Tuning an antibody against streptococcal 6-phosphogluconolactonase

The starting design was an antibody Fv, a pair of heavy and light variable domains, modelled against 6-phosphogluconolactonase from Streptococcus.

Target: MSQLLTFDISKRTFSSITLEHSSPSAIYPLKDKNLLFIEHTDYQFSPISFTIYNAETGEQVFHSLKELNPRPHYLEHVHQMDNRRLMIIFSDTLIIYDLQTKKITNKTSLSEDYVSGIWVNP

Starting design: VH: QVQLQQSGGGLVQPGGSMKIFCAASGFTFSDYFMDWVRQSPEKGLEWVAEIRNEEFDYETYYAESVKGRFTITRDDSKSRMSLQMNSLRAEDTGIYYCSGGLGQKIYWGQGTTVTVSS VL: DIQLTQTPLSLPVSLGDQASISCRSSQSLLRGNGNNYLHWYLQKPGQSPKLLIYKASNRYSGVPDRFSGSGSGTDFTLKISSVEAEDLGVYFCSQTYSDRTFGGGTKLEIK

In silico complex, binder last:
């Protein structure tokens, strides 16, 4: 069982939240300040799953990456596109995640030319 | 107390076969991914194979140098992982370590020596 | 296949010295998430390797703060601010940017 340590800047207090799934490795804030993307990894620090945590509601939504083929070795990028969609790149695989339905809606393999760099237009 | 206890190993002729074992205690073995890493003077440390847990369908992965010759397996009811090594070559000689974990929890066995020599 | 080259191969020190060990990768280990997938291990005589530093600069649980990792991209450094007897052994870098590989090792030994 893993803990997420949180700090409330205005109250200057710490608290902890028990994560339902083990092996959190990295935390990525999203455009929505109430949302955190939590990467879960194996012991080689390759992603195996992720959790979307809503700090306002306390909701944790878990997603396994076991269906990705080939398996990812790294999380390349996570970006909240709008109020509803996340773009997430695991190694050479781009996925679109729907925050409302809590499902992956698209999966795309990236080409060799595309992998030379990632540019996200604001 | 967490422990990965290894057994098996020894001398084998080229072309031969050998099976080595890793037994876990002090943690919930079935939750963890496991792998084998070997060490030789010539190549240093070299990852060999990985086996995932039941949630990940016990998927296996192999280094290219051992694909088709080595088979990693696990028995969660016995808290044990095994490596079957067939068609052994001199370059497979080394100390074989089991290791395993999930996230930042990482454990290693003590190592067992496999020597492939005429 | 990502090759890791460590220097020096042997680093003789006196106890209390600062030690610095270099690892160079054949390609960048930095991802768009800001992480470098380069890790450091110590193998003491007769023991298995033990993780010291993960993702270039993060100390593993129980590792003393005299150990620090730095670097990004292709060049990485492990520093020991004041070498103690228990720090002697062989240091390896390892990458998990792709299928795991290891550096050749650096032996830290007494002058």
């Amino acid at each position: 069982m893993s803990q997420l340590l949180t700090f409330d800047i205005s109250k200057r207090t710490f608290s902890s939240i028990t994560l339902e799934h083990s092996s959190p490795s990295a935390i990525y804030p999203l455009k929505d300040k109430n949302l955190l993307f939590i990467e879960h990894t194996d012991y080689q620090f390759s992603p195996i799953s992720f959790t979307i945590y809503n700090a306002e509601t306390g909701e944790q939504v878990f997603h396994s990456l076991k269906e990705l083929n080939p398996r990812p070795h790294y999380l390349e990028h996570v970006h909240q596109m709008d109020n509803r969609r996340l773009m997430i790149i695991f190694s050479d695989t781009l996925i679109i995640y729907d925050l409302q339905t809590k499902k992956i809606t698209n999966k795309t393999s990236l080409s060799e030319d595309y992998v030379s760099g990632i540019w996200v237009n604001p | 107390q967490v422990q990965l206890q290894q057994s098996g190993g020894g001398l084998v002729q080229p072309g031969g076969s050998m099976k080595i074992f890793c037994a876990a205690s002090g943690f919930t073995f079935s939750d963890y991914f496991m792998d084998w890493v070997r060490q030789s003077p010539e190549k240093g440390l070299e990852w060999v194979a990985e086996i995932r847990n039941e949630e990940f369908d016990y998927e296996t992965y192999y280094a290219e140098s051992v694909k088709g010759r080595f088979t990693i397996t696990r028995d969660d009811s016995k808290s044990r992982m095994s490596l079957q090594m067939n068609s052994l070559r001199a370059e497979d000689t080394g100390i074989y370590y089991c290791s395993g974990g999930l996230g930042q929890k990482i454990y290693w066995g003590q190592g067992t020596t496999v020597t492939v020599s005429s | 296949d990502i090759q890791l080259t460590q220097t020096p191969l042997s680093l003789p020190v006196s106890l209390g010295d600062q030690a610095s060990i270099s690892c160079r990768s054949s390609q960048s280990l930095l991802r768009g998430n800001g992480n470098n997938y380069l890790h450091w291990y110590l193998q003491k005589p007769g023991q298995s390797p033990k993780l010291l530093i993960y993702k270039a600069s993060n100390r593993y649980s129980g590792v003393p703060d005299r150990f620090s990792g730095s670097g990004s991209g292709t060049d990485f450094t492990l520093k020991i601010s004041s070498v103690e007897a228990e720090d002697l052994g062989v240091y390896f870098c390892s990458q998990t940017y792709s299928d795991r590989t290891f550096g050749g090792g650096t032996k830290l030994e007494i002058k």

Numbering runs sequentially along each chain. The antibody sat across several target loops and neighbouring strands. Its heavy chain covered target D42, Y43, I48, K66 and R71, while its light chain met target Y28, Q44, F45 and the stretch from Y74 to E76.

All structures and outcomes here are model predictions, untested by experiment. Each step altered the current lead, the best design so far, and was compared with it.

Step 1. Light H39W replaced a histidine that rested against target F45. According to the prediction, the variant bound worse than the current lead. No reliable pose emerged, so the cause is uncertain, though tryptophan may have been too bulky.

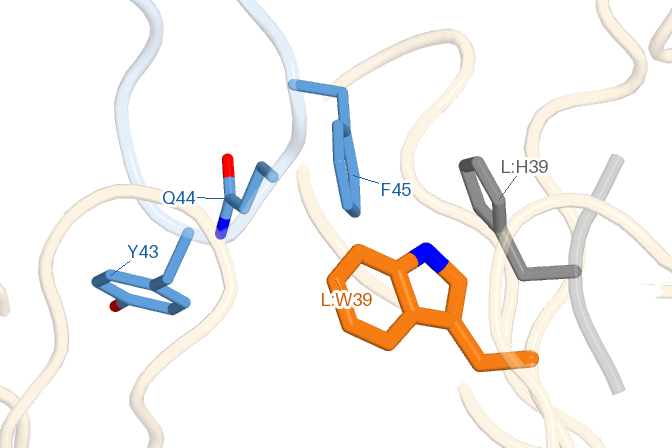
Light H39W near target Y43, Q44 and F45, with the old side chain gray, the new one orange and target residues blue. Throughout, dashed lines are the polar contacts of just the one model drawn; the text goes by what most predictions agree on, which may be fewer bonds.

Step 2. Heavy F33Y + E50D changed a ring lying against target D42, Y43 and I48, and a glutamate that paired with target R71 close to the like-charged D42. The predicted binding outcome was a wash. Tyrosine kept the packing, and the shorter aspartate held the salt bridge without the close approach to D42. Neither replacement was kept.

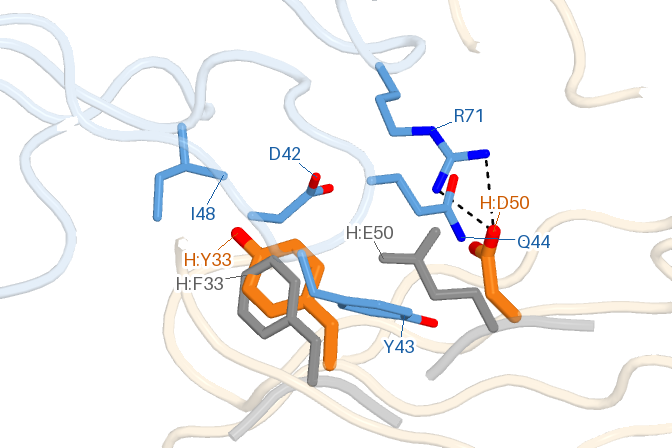
Heavy F33Y + E50D with target D42, Y43, Q44, I48 and R71.

Step 3. Heavy I106E put an acid in place of an isoleucine touching target Y43. In the model, the variant seemed to bind more strongly, and it became the current lead. Glutamate still packed against Y43, and heavy S99 now hydrogen-bonded to that tyrosine. A more polar neighbourhood may have suited a ring that carries a hydroxyl.

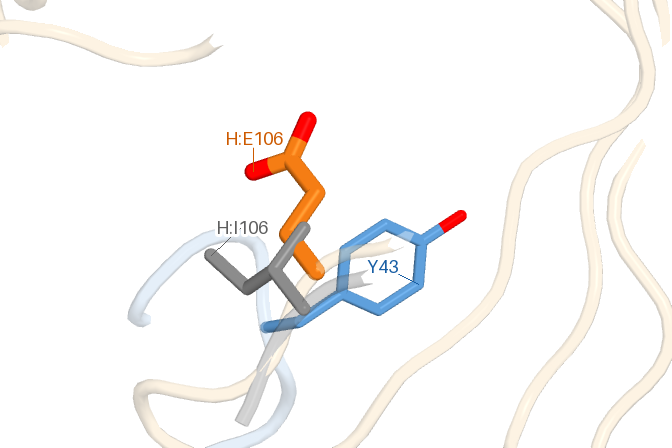
Heavy I106E beside target Y43.

Step 4. Heavy F56L + S99R changed the ring against target I48 and K66, along with the serine bonded to target Y43. The variant was predicted to bind far worse than the current lead. Leucine kept the same partners, while arginine leaned on Y43 without serine's hydrogen bonds. Losing those bonds could have hurt, but the two replacements cannot be judged separately.

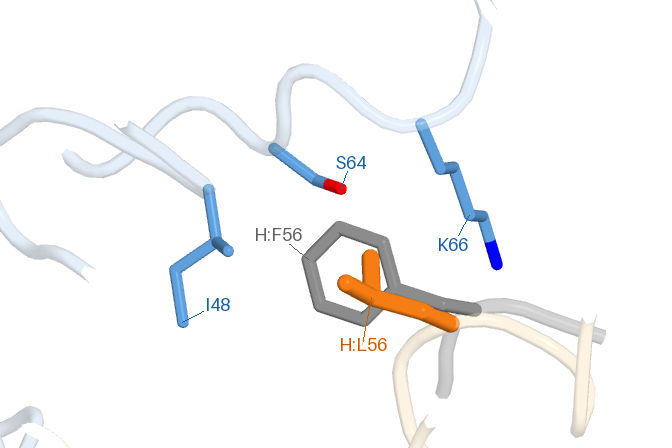
Heavy F56L with target I48, S64 and K66.

Step 5. Light N33S shortened an asparagine that touched target Y28 and L75 and hydrogen-bonded to the backbone of L75 and E76. Against the current lead, the computed result was a draw, and asparagine stayed. Serine gave up the packing but preserved the backbone bonds, which was apparently enough.

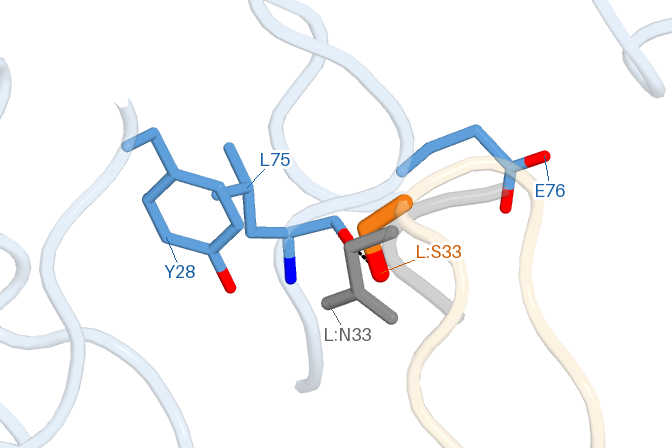
Light N33S with target Y28, L75 and E76.

Step 6. Heavy F56G removed the side chain lying against target I48 and K66. The modelled variant appeared to bind far less strongly. Glycine made no lasting contact, and the pose shifted, costing backbone hydrogen bonds to target T41, Y43 and K66. The ring had probably helped seat the heavy chain.

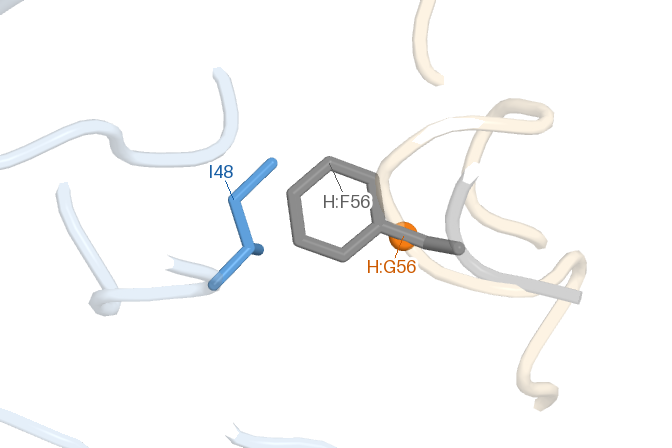
Heavy F56G near target I48, with the old binder laid onto the new pose.

Step 7. Heavy G101R + light S98T enlarged residues that only grazed target Y43 and H73, respectively. According to the prediction, binding was much worse than for the current lead. The complex had no dependable pose. Arginine crowding Y43 was a plausible cause, although this pair alone could not establish that.

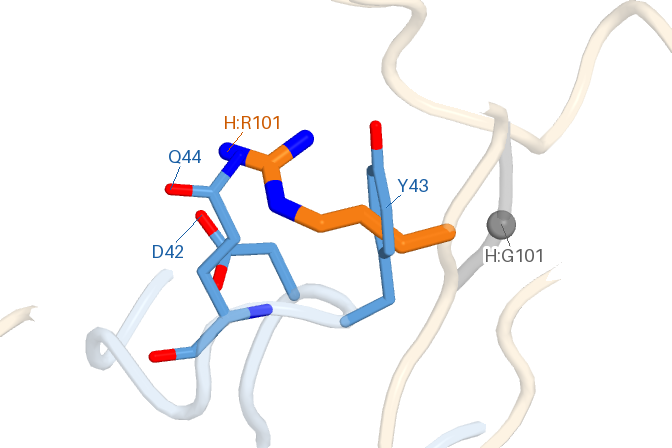
Heavy G101R near target D42, Y43 and Q44, with the variant laid onto the earlier design's pose.

Step 8. Heavy E106F swapped the glutamate against target Y43 for an aromatic ring. The predicted outcome was a large loss. Phenylalanine touched both Y43 and target F45, but heavy S99 no longer hydrogen-bonded to Y43. As with the original isoleucine, a hydrophobic residue here seemed to disfavor that polar arrangement, and extra packing did not compensate.

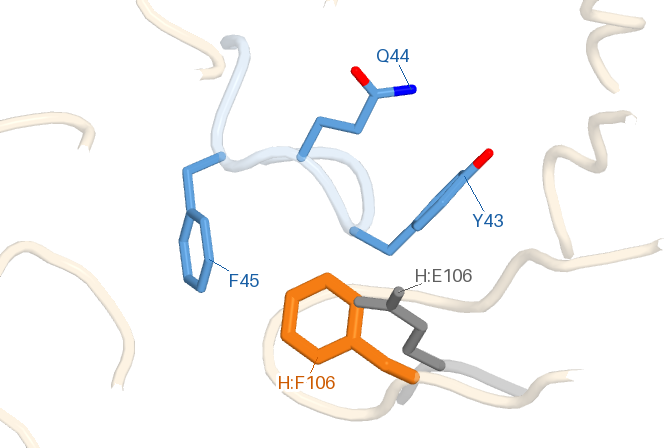
Heavy E106F with target Y43, Q44 and F45.

Step 9. Heavy G101I placed a branched side chain where glycine had skimmed target Y43. It seemed from the model that the variant bound far more weakly than the current lead. Again no trustworthy pose formed, this time from one replacement, suggesting that the loop had little room there or needed glycine's flexibility.

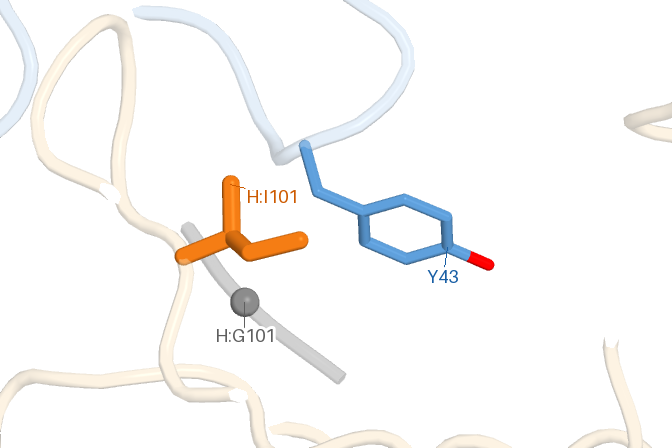
Heavy G101I beside target Y43.

Step 10. Light N33Q lengthened the asparagine that met target Y28, L75 and E76. The variant was predicted to bind better and became the current lead. Glutamine packed against Y28 and L75 and hydrogen-bonded to the E76 backbone, giving up the bond to L75. These similar contacts did not clearly explain the gain.

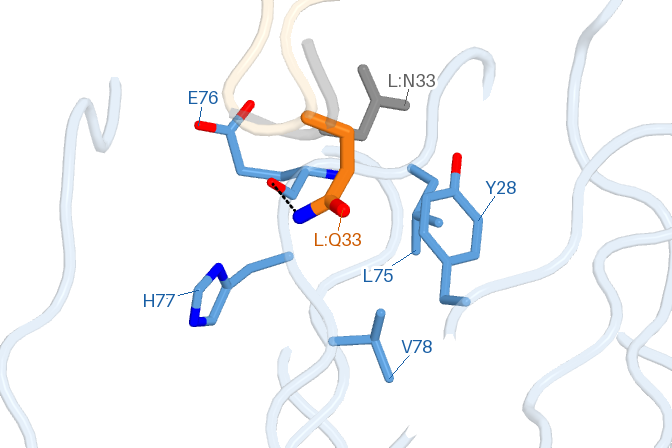
Light N33Q with target Y28, L75, E76, H77 and V78.

Step 11. Heavy F56Q + light R31L changed the ring against target I48 and K66 and an arginine lying against target Y74 and Y114. The computed outcome was a steep loss. Glutamine traded packing for hydrogen bonds to target S64 and the I48 backbone, while leucine kept only Y74. The new bonds may have been poor substitutes for an aromatic surface, but either replacement could have been responsible.

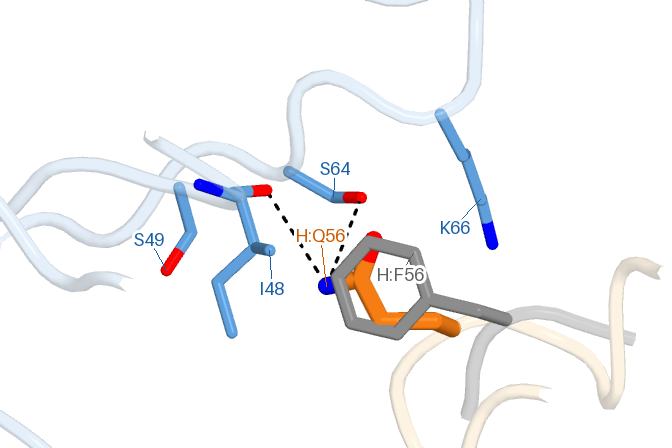
Heavy F56Q with target I48, S49, S64 and K66.

Step 12. Heavy F56Y + light Y97V added a hydroxyl to the ring against target I48 and K66 and shrank a tyrosine touching target Y74. The modelled variant seemed to bind more strongly, and both replacements entered the current lead. Heavy Y56 packed against target I48, S49 and S64 and hydrogen-bonded to S49, while valine still reached Y74. Nearby, heavy E55 exchanged its bond to target K66 for one to H21. A ring with a polar tip plausibly suited this mixed patch, though the credit belongs to the pair.

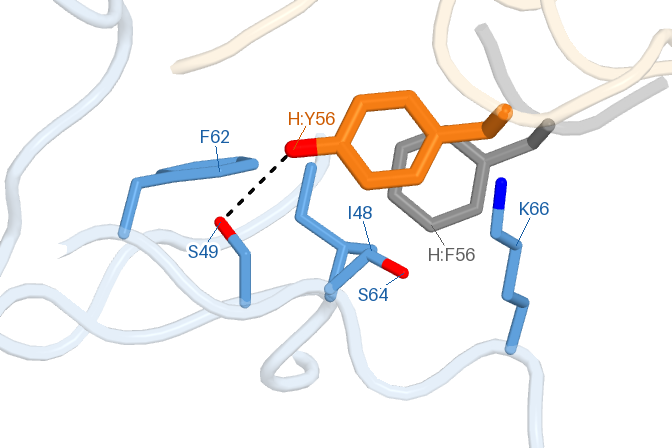
Heavy F56Y with target I48, S49, F62, S64 and K66.

Step 13. Heavy G103N gave a side chain to a glycine that brushed target S23, T41, D42 and Y43. According to the prediction, the variant bound no differently from the current lead, so glycine stayed. Asparagine settled against S23 and hydrogen-bonded to its backbone. There seemed to be room, but the bond may merely have replaced one to water.

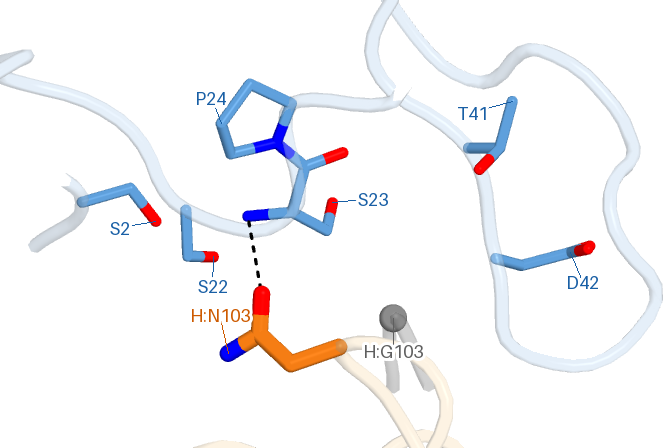
Heavy G103N with target S22, S23, P24, T41 and D42.

Step 14. Heavy G101A added just a methyl group to the glycine skimming target Y43. The predicted outcome against the current lead was a loss. Alanine pressed on Y43, and the hydrogen bonds from heavy S99 disappeared. Together with the larger setbacks for isoleucine and the arginine-containing pair, this suggested that even slight bulk disturbed the tyrosine's fit.

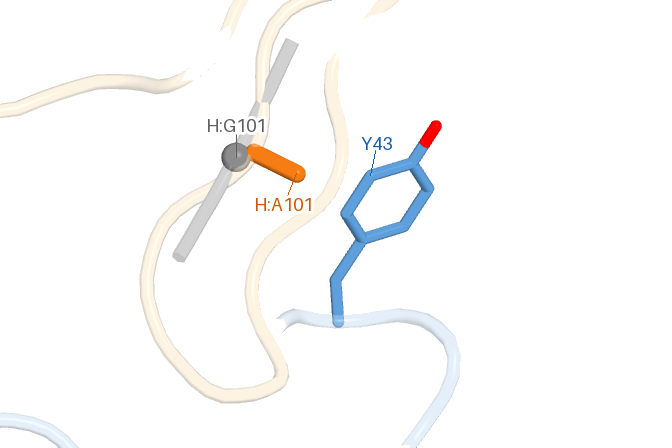
Heavy G101A beside target Y43.

Step 15. Light Q33L replaced the glutamine that touched target Y28 and L75 and bonded to the E76 backbone. The variant appeared in the model to bind about as strongly as the current lead and was not kept. Leucine lost the hydrogen bond but packed against target Y28, L75, E76 and H77, perhaps an even trade.

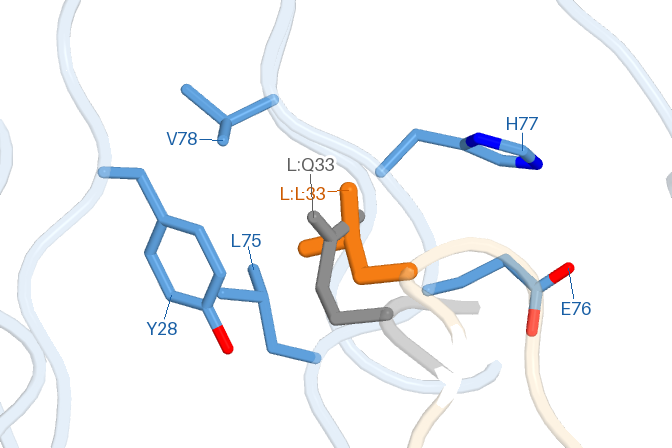
Light Q33L with target Y28, L75, E76, H77 and V78.

Step 16. Light S98T added a methyl group to a serine in faint contact with target H73. Predicted binding matched the current lead, and serine stayed. Threonine's backbone hydrogen-bonded to H73, while target Q44 switched hydrogen-bond partners from light R100 to heavy D35 and E50. This tolerance pointed to heavy G101R as the likely trouble in step 7.

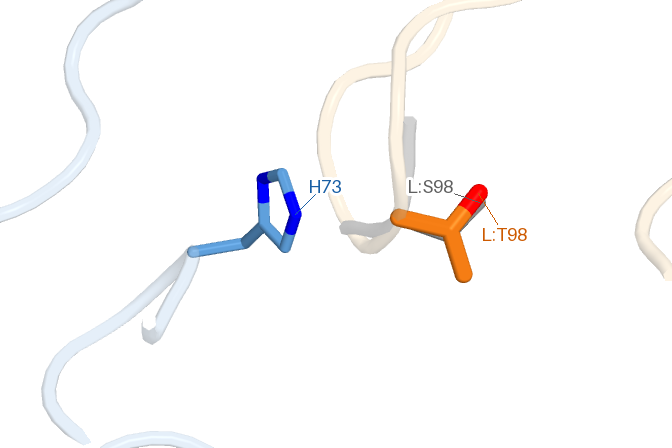
Light S98T beside target H73.

Step 17. Light Q33N restored asparagine where glutamine met target Y28, L75 and E76. The computed outcome was a wash, leaving glutamine in place. Asparagine bonded to the backbone of L75 and E76 without the packing. The advantage seen in step 10 was therefore either marginal or dependent on the rest of the design.

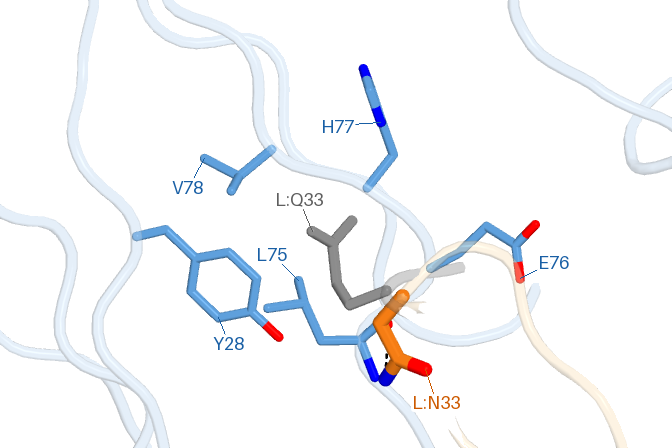
Light Q33N with target Y28, L75, E76, H77 and V78.

The best design overall came from step 12 and carried heavy F56Y + I106E and light N33Q + Y97V. It was predicted to bind far better than the start, with a confidently modelled interface.

Final design: VH: QVQLQQSGGGLVQPGGSMKIFCAASGFTFSDYFMDWVRQSPEKGLEWVAEIRNEEYDYETYYAESVKGRFTITRDDSKSRMSLQMNSLRAEDTGIYYCSGGLGQKEYWGQGTTVTVSS VL: DIQLTQTPLSLPVSLGDQASISCRSSQSLLRGQGNNYLHWYLQKPGQSPKLLIYKASNRYSGVPDRFSGSGSGTDFTLKISSVEAEDLGVYFCSQTVSDRTFGGGTKLEIK

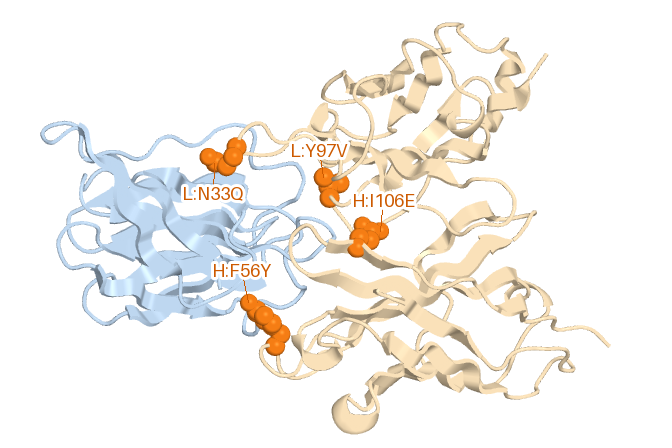
The whole final complex, with the target pale blue, the binder pale orange and side chains that differ from the start as orange spheres.

The predictions favor a binder built around the target loop holding Y43, Q44 and F45. For Y43, that means an aromatic neighbour at heavy 33, hydrogen bonds from heavy D35 and S99, glutamate at heavy 106 and glycine at heavy 101. Target Q44 takes polar partners such as light T96 and R100, and F45 rests among light Y37, H39, Y54 and K55.

Further out, the models prefer an aromatic ring at heavy 56 over target I48 and S49, with tyrosine in the best design. Acids at heavy 50, heavy 57 and light 99 complement target R71 and K66. Light 33 accepts polar or hydrophobic side chains, and light 98 and heavy 103 tolerate modest growth.

The predictions argue against any side chain at heavy 101, hydrophobic residues at heavy 106, tryptophan at light 39 and stripping the ring from heavy 56. Added packing on target Y43 was not favored when it came at the cost of that tyrosine's hydrogen bonds.